# Substitutions in a minibinder against excinuclease ABC subunit C

The starting design was an 83-residue minibinder set against excinuclease ABC subunit C from the Parcubacteria group, or possibly one domain of it. All structures and binding effects described here were computed, not observed.

Target sequence: MFSTYILQSDLDGGYYYGYTEQDVASRLLEHNEGKSPYTKKFRPWKIVWYASFVTKKQAQDFEKYLKTPSGHAFSRKRFL

Starting design: SNFYVEVYQAKGSSITALDIAAQAIIIAVAHGLEEDDIEELAEAILNDDEKKAKEALKEIADKIGMSVEDLLKQAKKLLEQQQ

Predicted starting complex, target first:
């Protein structure tokens, strides 16, 4: 399974949008262990949303959409 | 009509027409539709335009080979599984 996911920082309430081929809980642990430079400063994080698809293309395409200005607005309104 | 997707959402929500329509976007992507295929529905949802969302849902349903009724049934089921 291939996942699009959204994390929320406990530090500043900010969101991080990502893609993973791992289990989303395992990917969260990597972020909270400081293994990603983009997320380590605002630890700890929590999972607030994900969708798991059967293909890599589906998950990456949805992540790409959610990272647009329209996708941010949409996810904020309907998923978050 | 053959698809598989799992969704998790931390927030609680009422089951409204626009919340169901938002799940239909996820189903559309799970059928291989891309941003330009879902853009009209996403815009309608952002603008709280239920009538325009219904029209966009018909177009998506046609593209993925489902009736609108079946698409909304699957979208509602997906949302209920997140509660």
């Amino acid at each position: 399974m291939f996942s699009t996911y959204i994390l929320q920082s406990d530090l500043d309430g900010g969101y991080y949008y990502g893609y993973t081929e791992q289990d989303v809980a395992s990917r969260l642990l990597e972020h909270n262990e400081g293994k990603s430079p983009y997320t380590k400063k605002f630890r700890p994080w929590k999972i607030v949303w994900y969708a798991s698809f059967v293909t890599k293309k589906q998950a990456q395409d949805f992540e790409k959409y959610l990272k647009t200005p329209s996708g941010h607005a949409f996810s904020r309104k309907r998923f978050l | 009509s053959n698809f598989y997707v799992e969704v998790y959402q931390a927030k609680g929500s009422s089951i409204t027409a626009l919340d169901i329509a938002a799940q239909a976007i996820i189903i559309a992507v799970a059928h291989g539709l891309e941003e330009d295929d879902i853009e009209e529905l996403a815009e309608a949802i952002l603008n709280d335009d239920e009538k325009k969302a219904k029209e966009a849902l018909k177009e998506i349903a046609d593209k993925i080979g489902m009736s609108v009724e079946d698409l909304l049934k699957q979208a509602k089921k997906l949302l209920e599984q997140q509660q």

The binder's first strand paired with a target strand, with backbone hydrogen bonds from binder E6, Y8 and A10 to target S52, Y50 and V48. Its first two helices covered an aromatic surface formed by target F53, F62, Y65, F74 and F79. Binder D19 and D48 formed salt bridges with target R78, and D48 also reached target K77. Each candidate was made from the best design so far and compared with it.

## A to R at position 22

Binder A22, in the first helix, packed against target F74 and R78. The computed call on arginine was much worse, and it was dropped. R22 touched the same residues, but binder K11 lost its hydrogen bond to target L80. A long, positive side chain beside target R78 probably brought both crowding and repulsion.

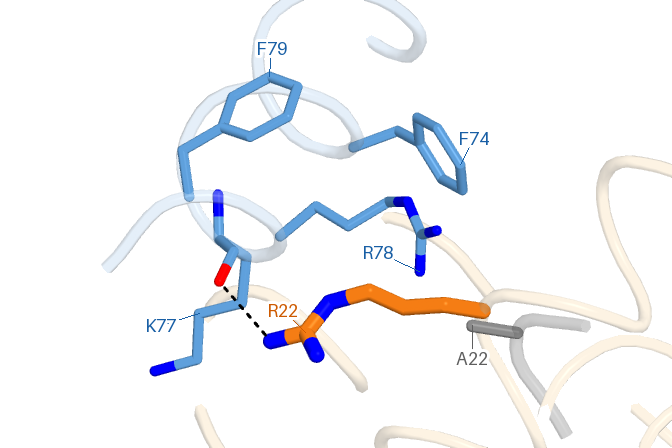
A to R at position 22 is shown near target F74, K77, R78 and F79, with the old side chain gray, the new one orange and target residues blue. Only one of the repeated predictions is pictured each time, with dashes for its possible hydrogen bonds; the discussion ignores those that don't recur across predictions.

## I to F at position 26

Binder I26, also in the first helix, rested on target F53 and F79. Phenylalanine lowered predicted affinity sharply and was not kept. The candidate could not be placed reliably on the target. A rigid ring may have been too bulky for the space among the target's own rings.

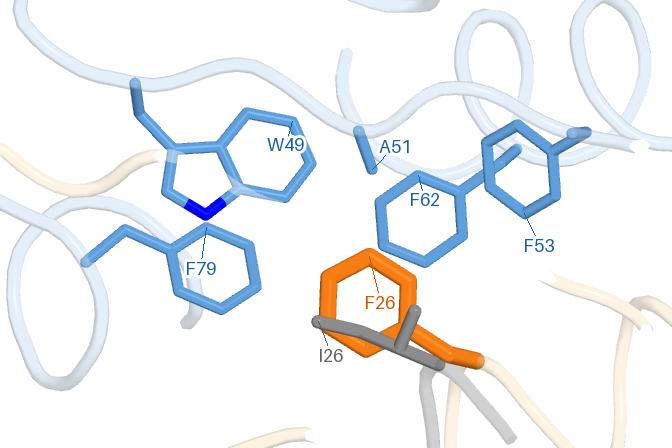
I to F at position 26 is shown with target W49, A51, F53, F62 and F79.

## K to L at position 11

Binder K11, in the loop after the strand, lay against target L80 and hydrogen-bonded to its backbone. In the modelled complex, leucine was a strongly affinity-reducing change and was discarded. L11 made no lasting target contact. Leucine lacks lysine's reach and its hydrogen-bonding amino group, which likely explained the loss.

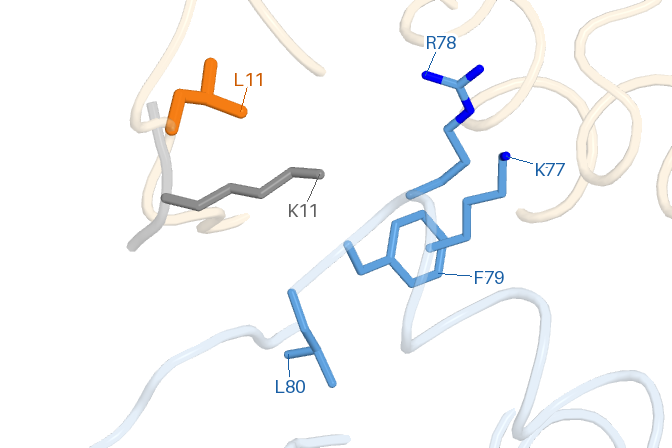
K to L at position 11 is shown with target K77, R78, F79 and L80.

## E to L at position 6, A to M at 22 and A to L at 30

Binder E6 paired with target S52, A22 touched target F74 and R78, and A30, in the first helix, met target F53 and hydrogen-bonded through its backbone to target Q58. According to the model, the set likely diminished binding greatly, so it was rejected. L6 kept the strand pairing and M22 additionally reached target F79, which binder I26 no longer touched. L30 packed on target F53 and Q58 without the hydrogen bond. Enlarging both alanines may have displaced the helix, though no substitution was isolated.

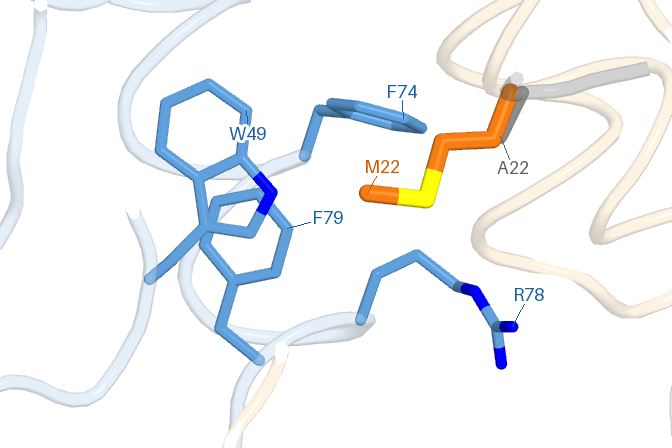
A to M at position 22 is shown with target W49, F74, R78 and F79.

## V to I at position 5

Binder V5, just before the strand, packed on target F53. Isoleucine was predicted to strengthen the interaction, and this candidate became the best design so far. I5 stayed on target F53 while nearby packing shifted: binder V7 moved from target A51 to W49, and binder V29 gained target D61. The extra carbon plausibly improved the fit while preserving a branched shape suited to an extended backbone.

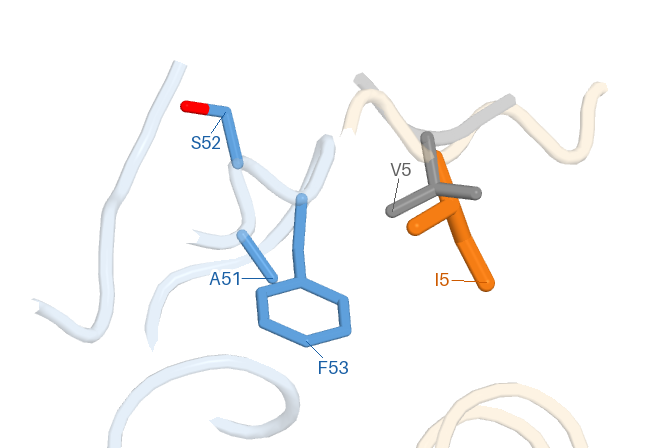
V to I at position 5 is shown with target A51, S52 and F53.

## A to Q at position 30

Binder A30 now packed on target F53 and Q58, with its backbone hydrogen bond to Q58 intact. Once glutamine was introduced, the modelled interaction was severely undermined, and alanine was retained. No dependable bound arrangement emerged. As the leucine-containing candidate had also suggested, there was probably little room here.

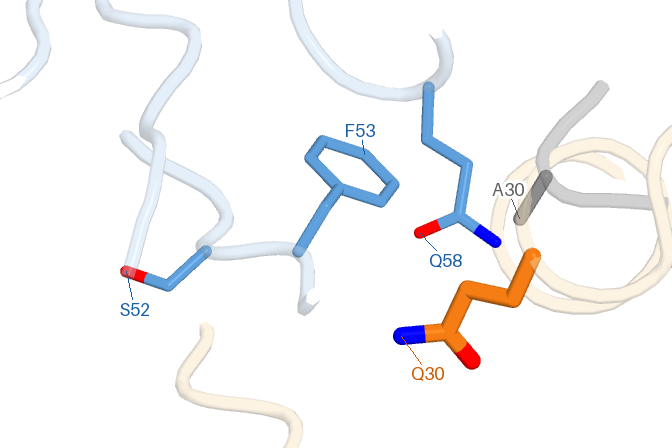
A to Q at position 30 is shown with target S52, F53 and Q58.

## L to W at position 18

Binder L18, in the first helix, only grazed target R78. For tryptophan the predicted verdict was far worse, and leucine stayed. W18 did pack on target R78, but binder I5 lost target F53 and binder K11 lost its hydrogen bond to target L80. Accommodating the large ring may have shifted the binder at the expense of those contacts.

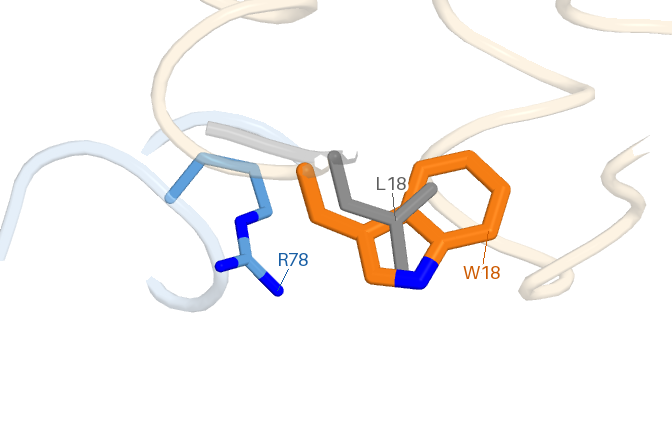
L to W at position 18 is shown with target R78.

## Q to W at position 9, I to M at 26 and E to N at 35

Binder Q9, on the strand, touched target W49 and F79; I26 touched target F53, F62 and F79; and E35, in the second helix, touched target Y65 and T68. Together the substitutions greatly lowered computed affinity and were set aside. W9 added a hydrogen bond to the backbone of target F79, M26 reached target W49, and N35 gave up target T68 while bonding to the backbone of target D61. Binder K11, however, lost target L80 altogether. That loss may have outweighed the gains, but it could not be traced to one substitution.

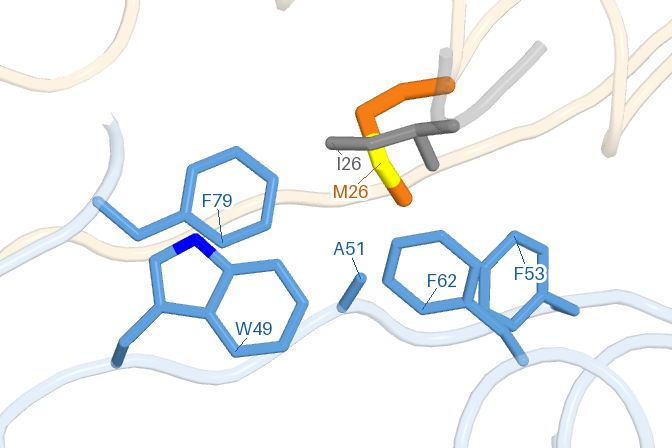
I to M at position 26 is shown with target W49, A51, F53, F62 and F79.

## A to V at position 42

Binder A42, in the second helix, made only faint contact with target Y65 and S70. Valine was an affinity-enhancing change in the model and was carried forward. V42 brushed the same residues and also target F74. It may have filled a small hydrophobic gap, although such light contacts did not fully explain the gain.

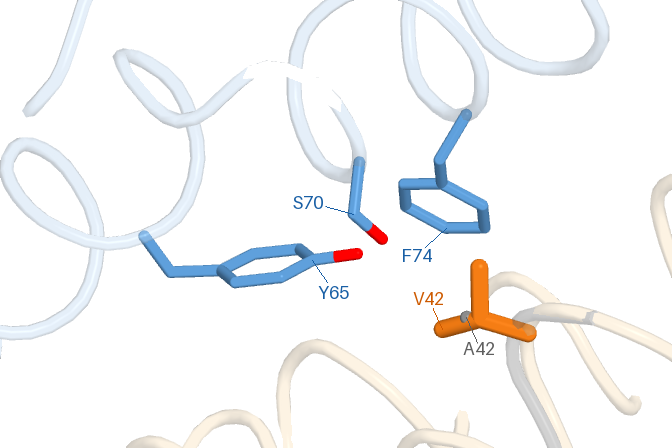
A to V at position 42 is shown with target Y65, S70 and F74.

## L to T at position 46

Binder L46, late in the second helix, packed on target A73 and K77, and its backbone hydrogen-bonded to K77. The model indicated that threonine likely diminished binding, so it was not adopted. T46 just skimmed target F74 and K77, and the hydrogen bond was gone. The shorter, more polar side chain probably could not cover the same surface.

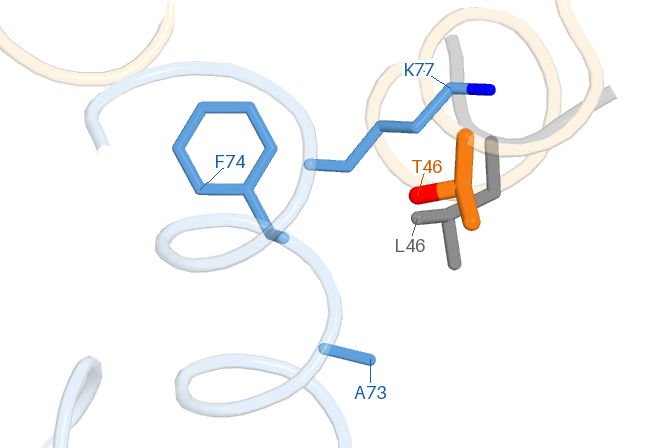
L to T at position 46 is shown with target A73, F74 and K77.

## E to G at position 6

Binder E6 paired through its backbone with target S52. Glycine was expected to weaken the interaction and was left out. The pairing persisted, but binder Y4 lost target M1. Glycine's flexibility may have loosened the strand and the segment before it.

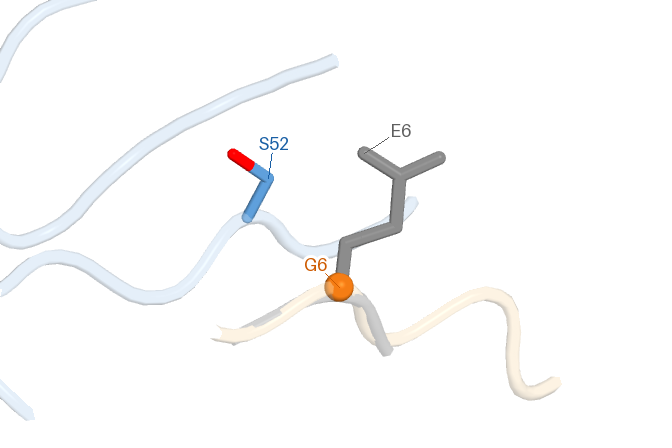
E to G at position 6 is shown with target S52.

## Y to H at position 4, D to N at 19 and I to V at 25

Binder Y4, in the opening loop, packed on target M1. In the first helix, D19 formed a salt bridge with target R78 and I25 packed on target F74. With these substitutions made, the predicted interaction was strengthened, and all were carried forward. H4 and V25 kept the same partners, while N19 hydrogen-bonded to target R78. Elsewhere, binder E6 gained target M1, V42 settled onto target F74, and D48 regained its salt bridge with target R78. Smaller side chains may have allowed closer seating, but the gain belonged to the set as a whole.

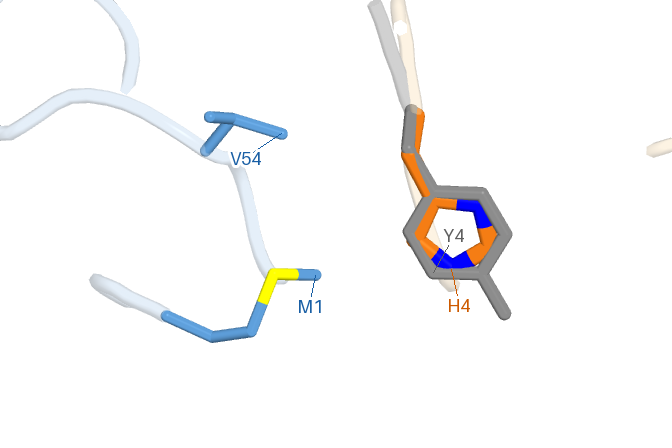
Y to H at position 4 is shown with target M1 and V54.

## A to G at position 22

Binder A22 still packed on target F74 and R78. The computed call on glycine was essentially no difference, and alanine remained. G22 lightly touched target F74, R78 and F79, and binder L46 lost its hydrogen bond to target K77. Given the arginine and methionine candidates, staying small seemed to matter more here than the methyl group's packing.

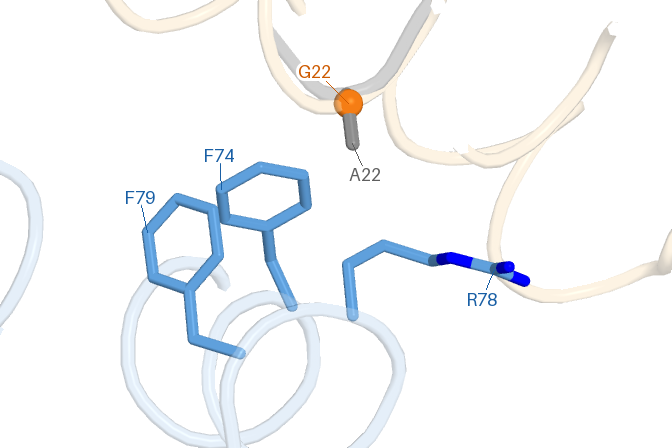
A to G at position 22 is shown with target F74, R78 and F79.

## E to Q at position 6, I to W at 26 and L to F at 46

Binder E6 contacted target M1 and S52, I26 lay among target F53, F62 and F79, and L46 met target A73 and K77. The combination lowered predicted affinity steeply and was abandoned. Its position on the target was too uncertain to assign contacts. W26 was a plausible cause, given the result with phenylalanine there, but it was not tested alone.

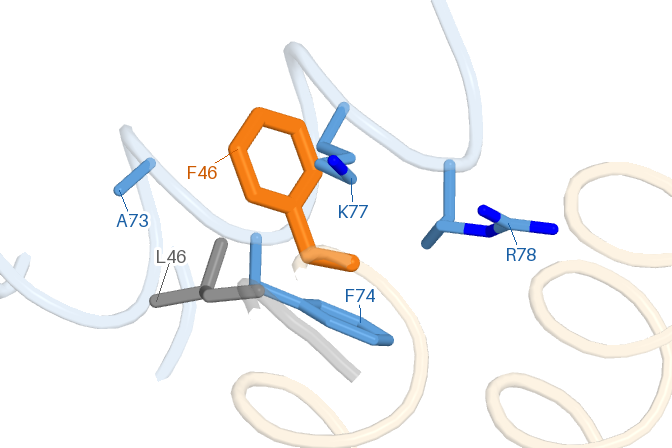
L to F at position 46, laid onto the earlier design's pose, is shown with target A73, F74, K77 and R78.

## Y to F at position 8

Binder Y8, on the strand, packed on target I47 and Y50 and paired with the backbone of Y50. Phenylalanine was roughly affinity-neutral in the modelled complex, and tyrosine was kept. F8 preserved those contacts, suggesting that the hydroxyl contributed little.

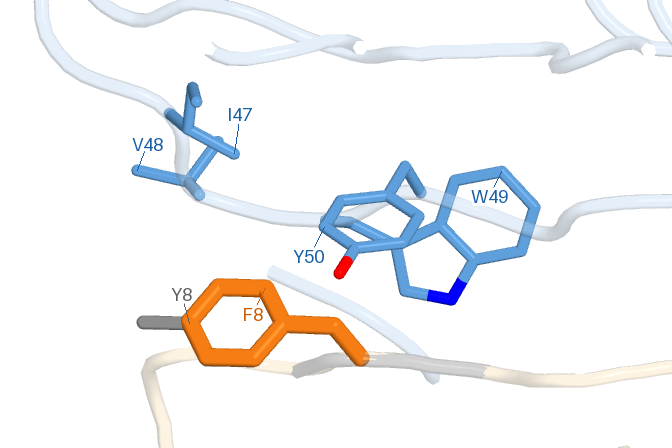
Y to F at position 8 is shown with target I47, V48, W49 and Y50.

## V to H at position 25

Binder V25 packed on target F74. By the model's account, histidine likely diminished binding severely, and it was rejected. The complex had no trustworthy pose. A bulkier, polar ring was probably ill-suited to a hydrophobic site that had accepted isoleucine and valine.

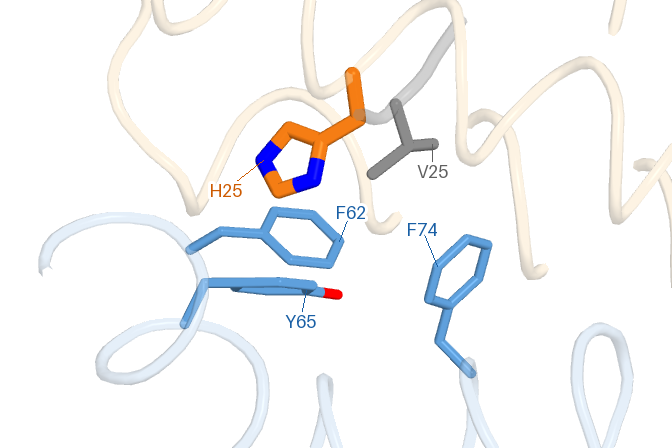
V to H at position 25, laid onto the earlier design's pose, is shown with target F62, Y65 and F74.

## The final design

The best design overall carried Y to H at position 4, V to I at 5, D to N at 19, I to V at 25 and A to V at 42. It was predicted to bind far better than the starting design, with a confidently modelled interface.

Final sequence: SNFHIEVYQAKGSSITALNIAAQAVIIAVAHGLEEDDIEELVEAILNDDEKKAKEALKEIADKIGMSVEDLLKQAKKLLEQQQ

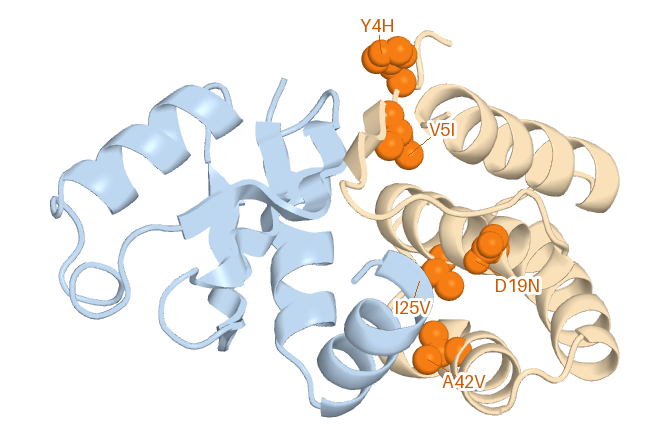
The whole final complex is shown with the target pale blue, the binder pale orange and the side chains that differ from the start as orange spheres.

## What the predictions favored

The predictions favored a binder strand paired with target V48, Y50 and S52, with glycine avoided at binder position 6 and either tyrosine or phenylalanine at 8. Against the target's aromatic surface and its rim, they favored moderately sized aliphatic side chains: binder I5, V25, I26, V42 and L46. Binder positions 22 and 30 did best when small. At the polar edge, lysine at binder position 11 was preferred for reaching the backbone of target L80, while binder N19 and D48 engaged target R78.

The substitutions to avoid were large rings at binder positions 18, 25 and 26, long side chains at 22 and 30, leucine at 11 and threonine at 46. Added bulk often made new contacts while costing existing ones, and the predicted gains came from small adjustments in size and polarity.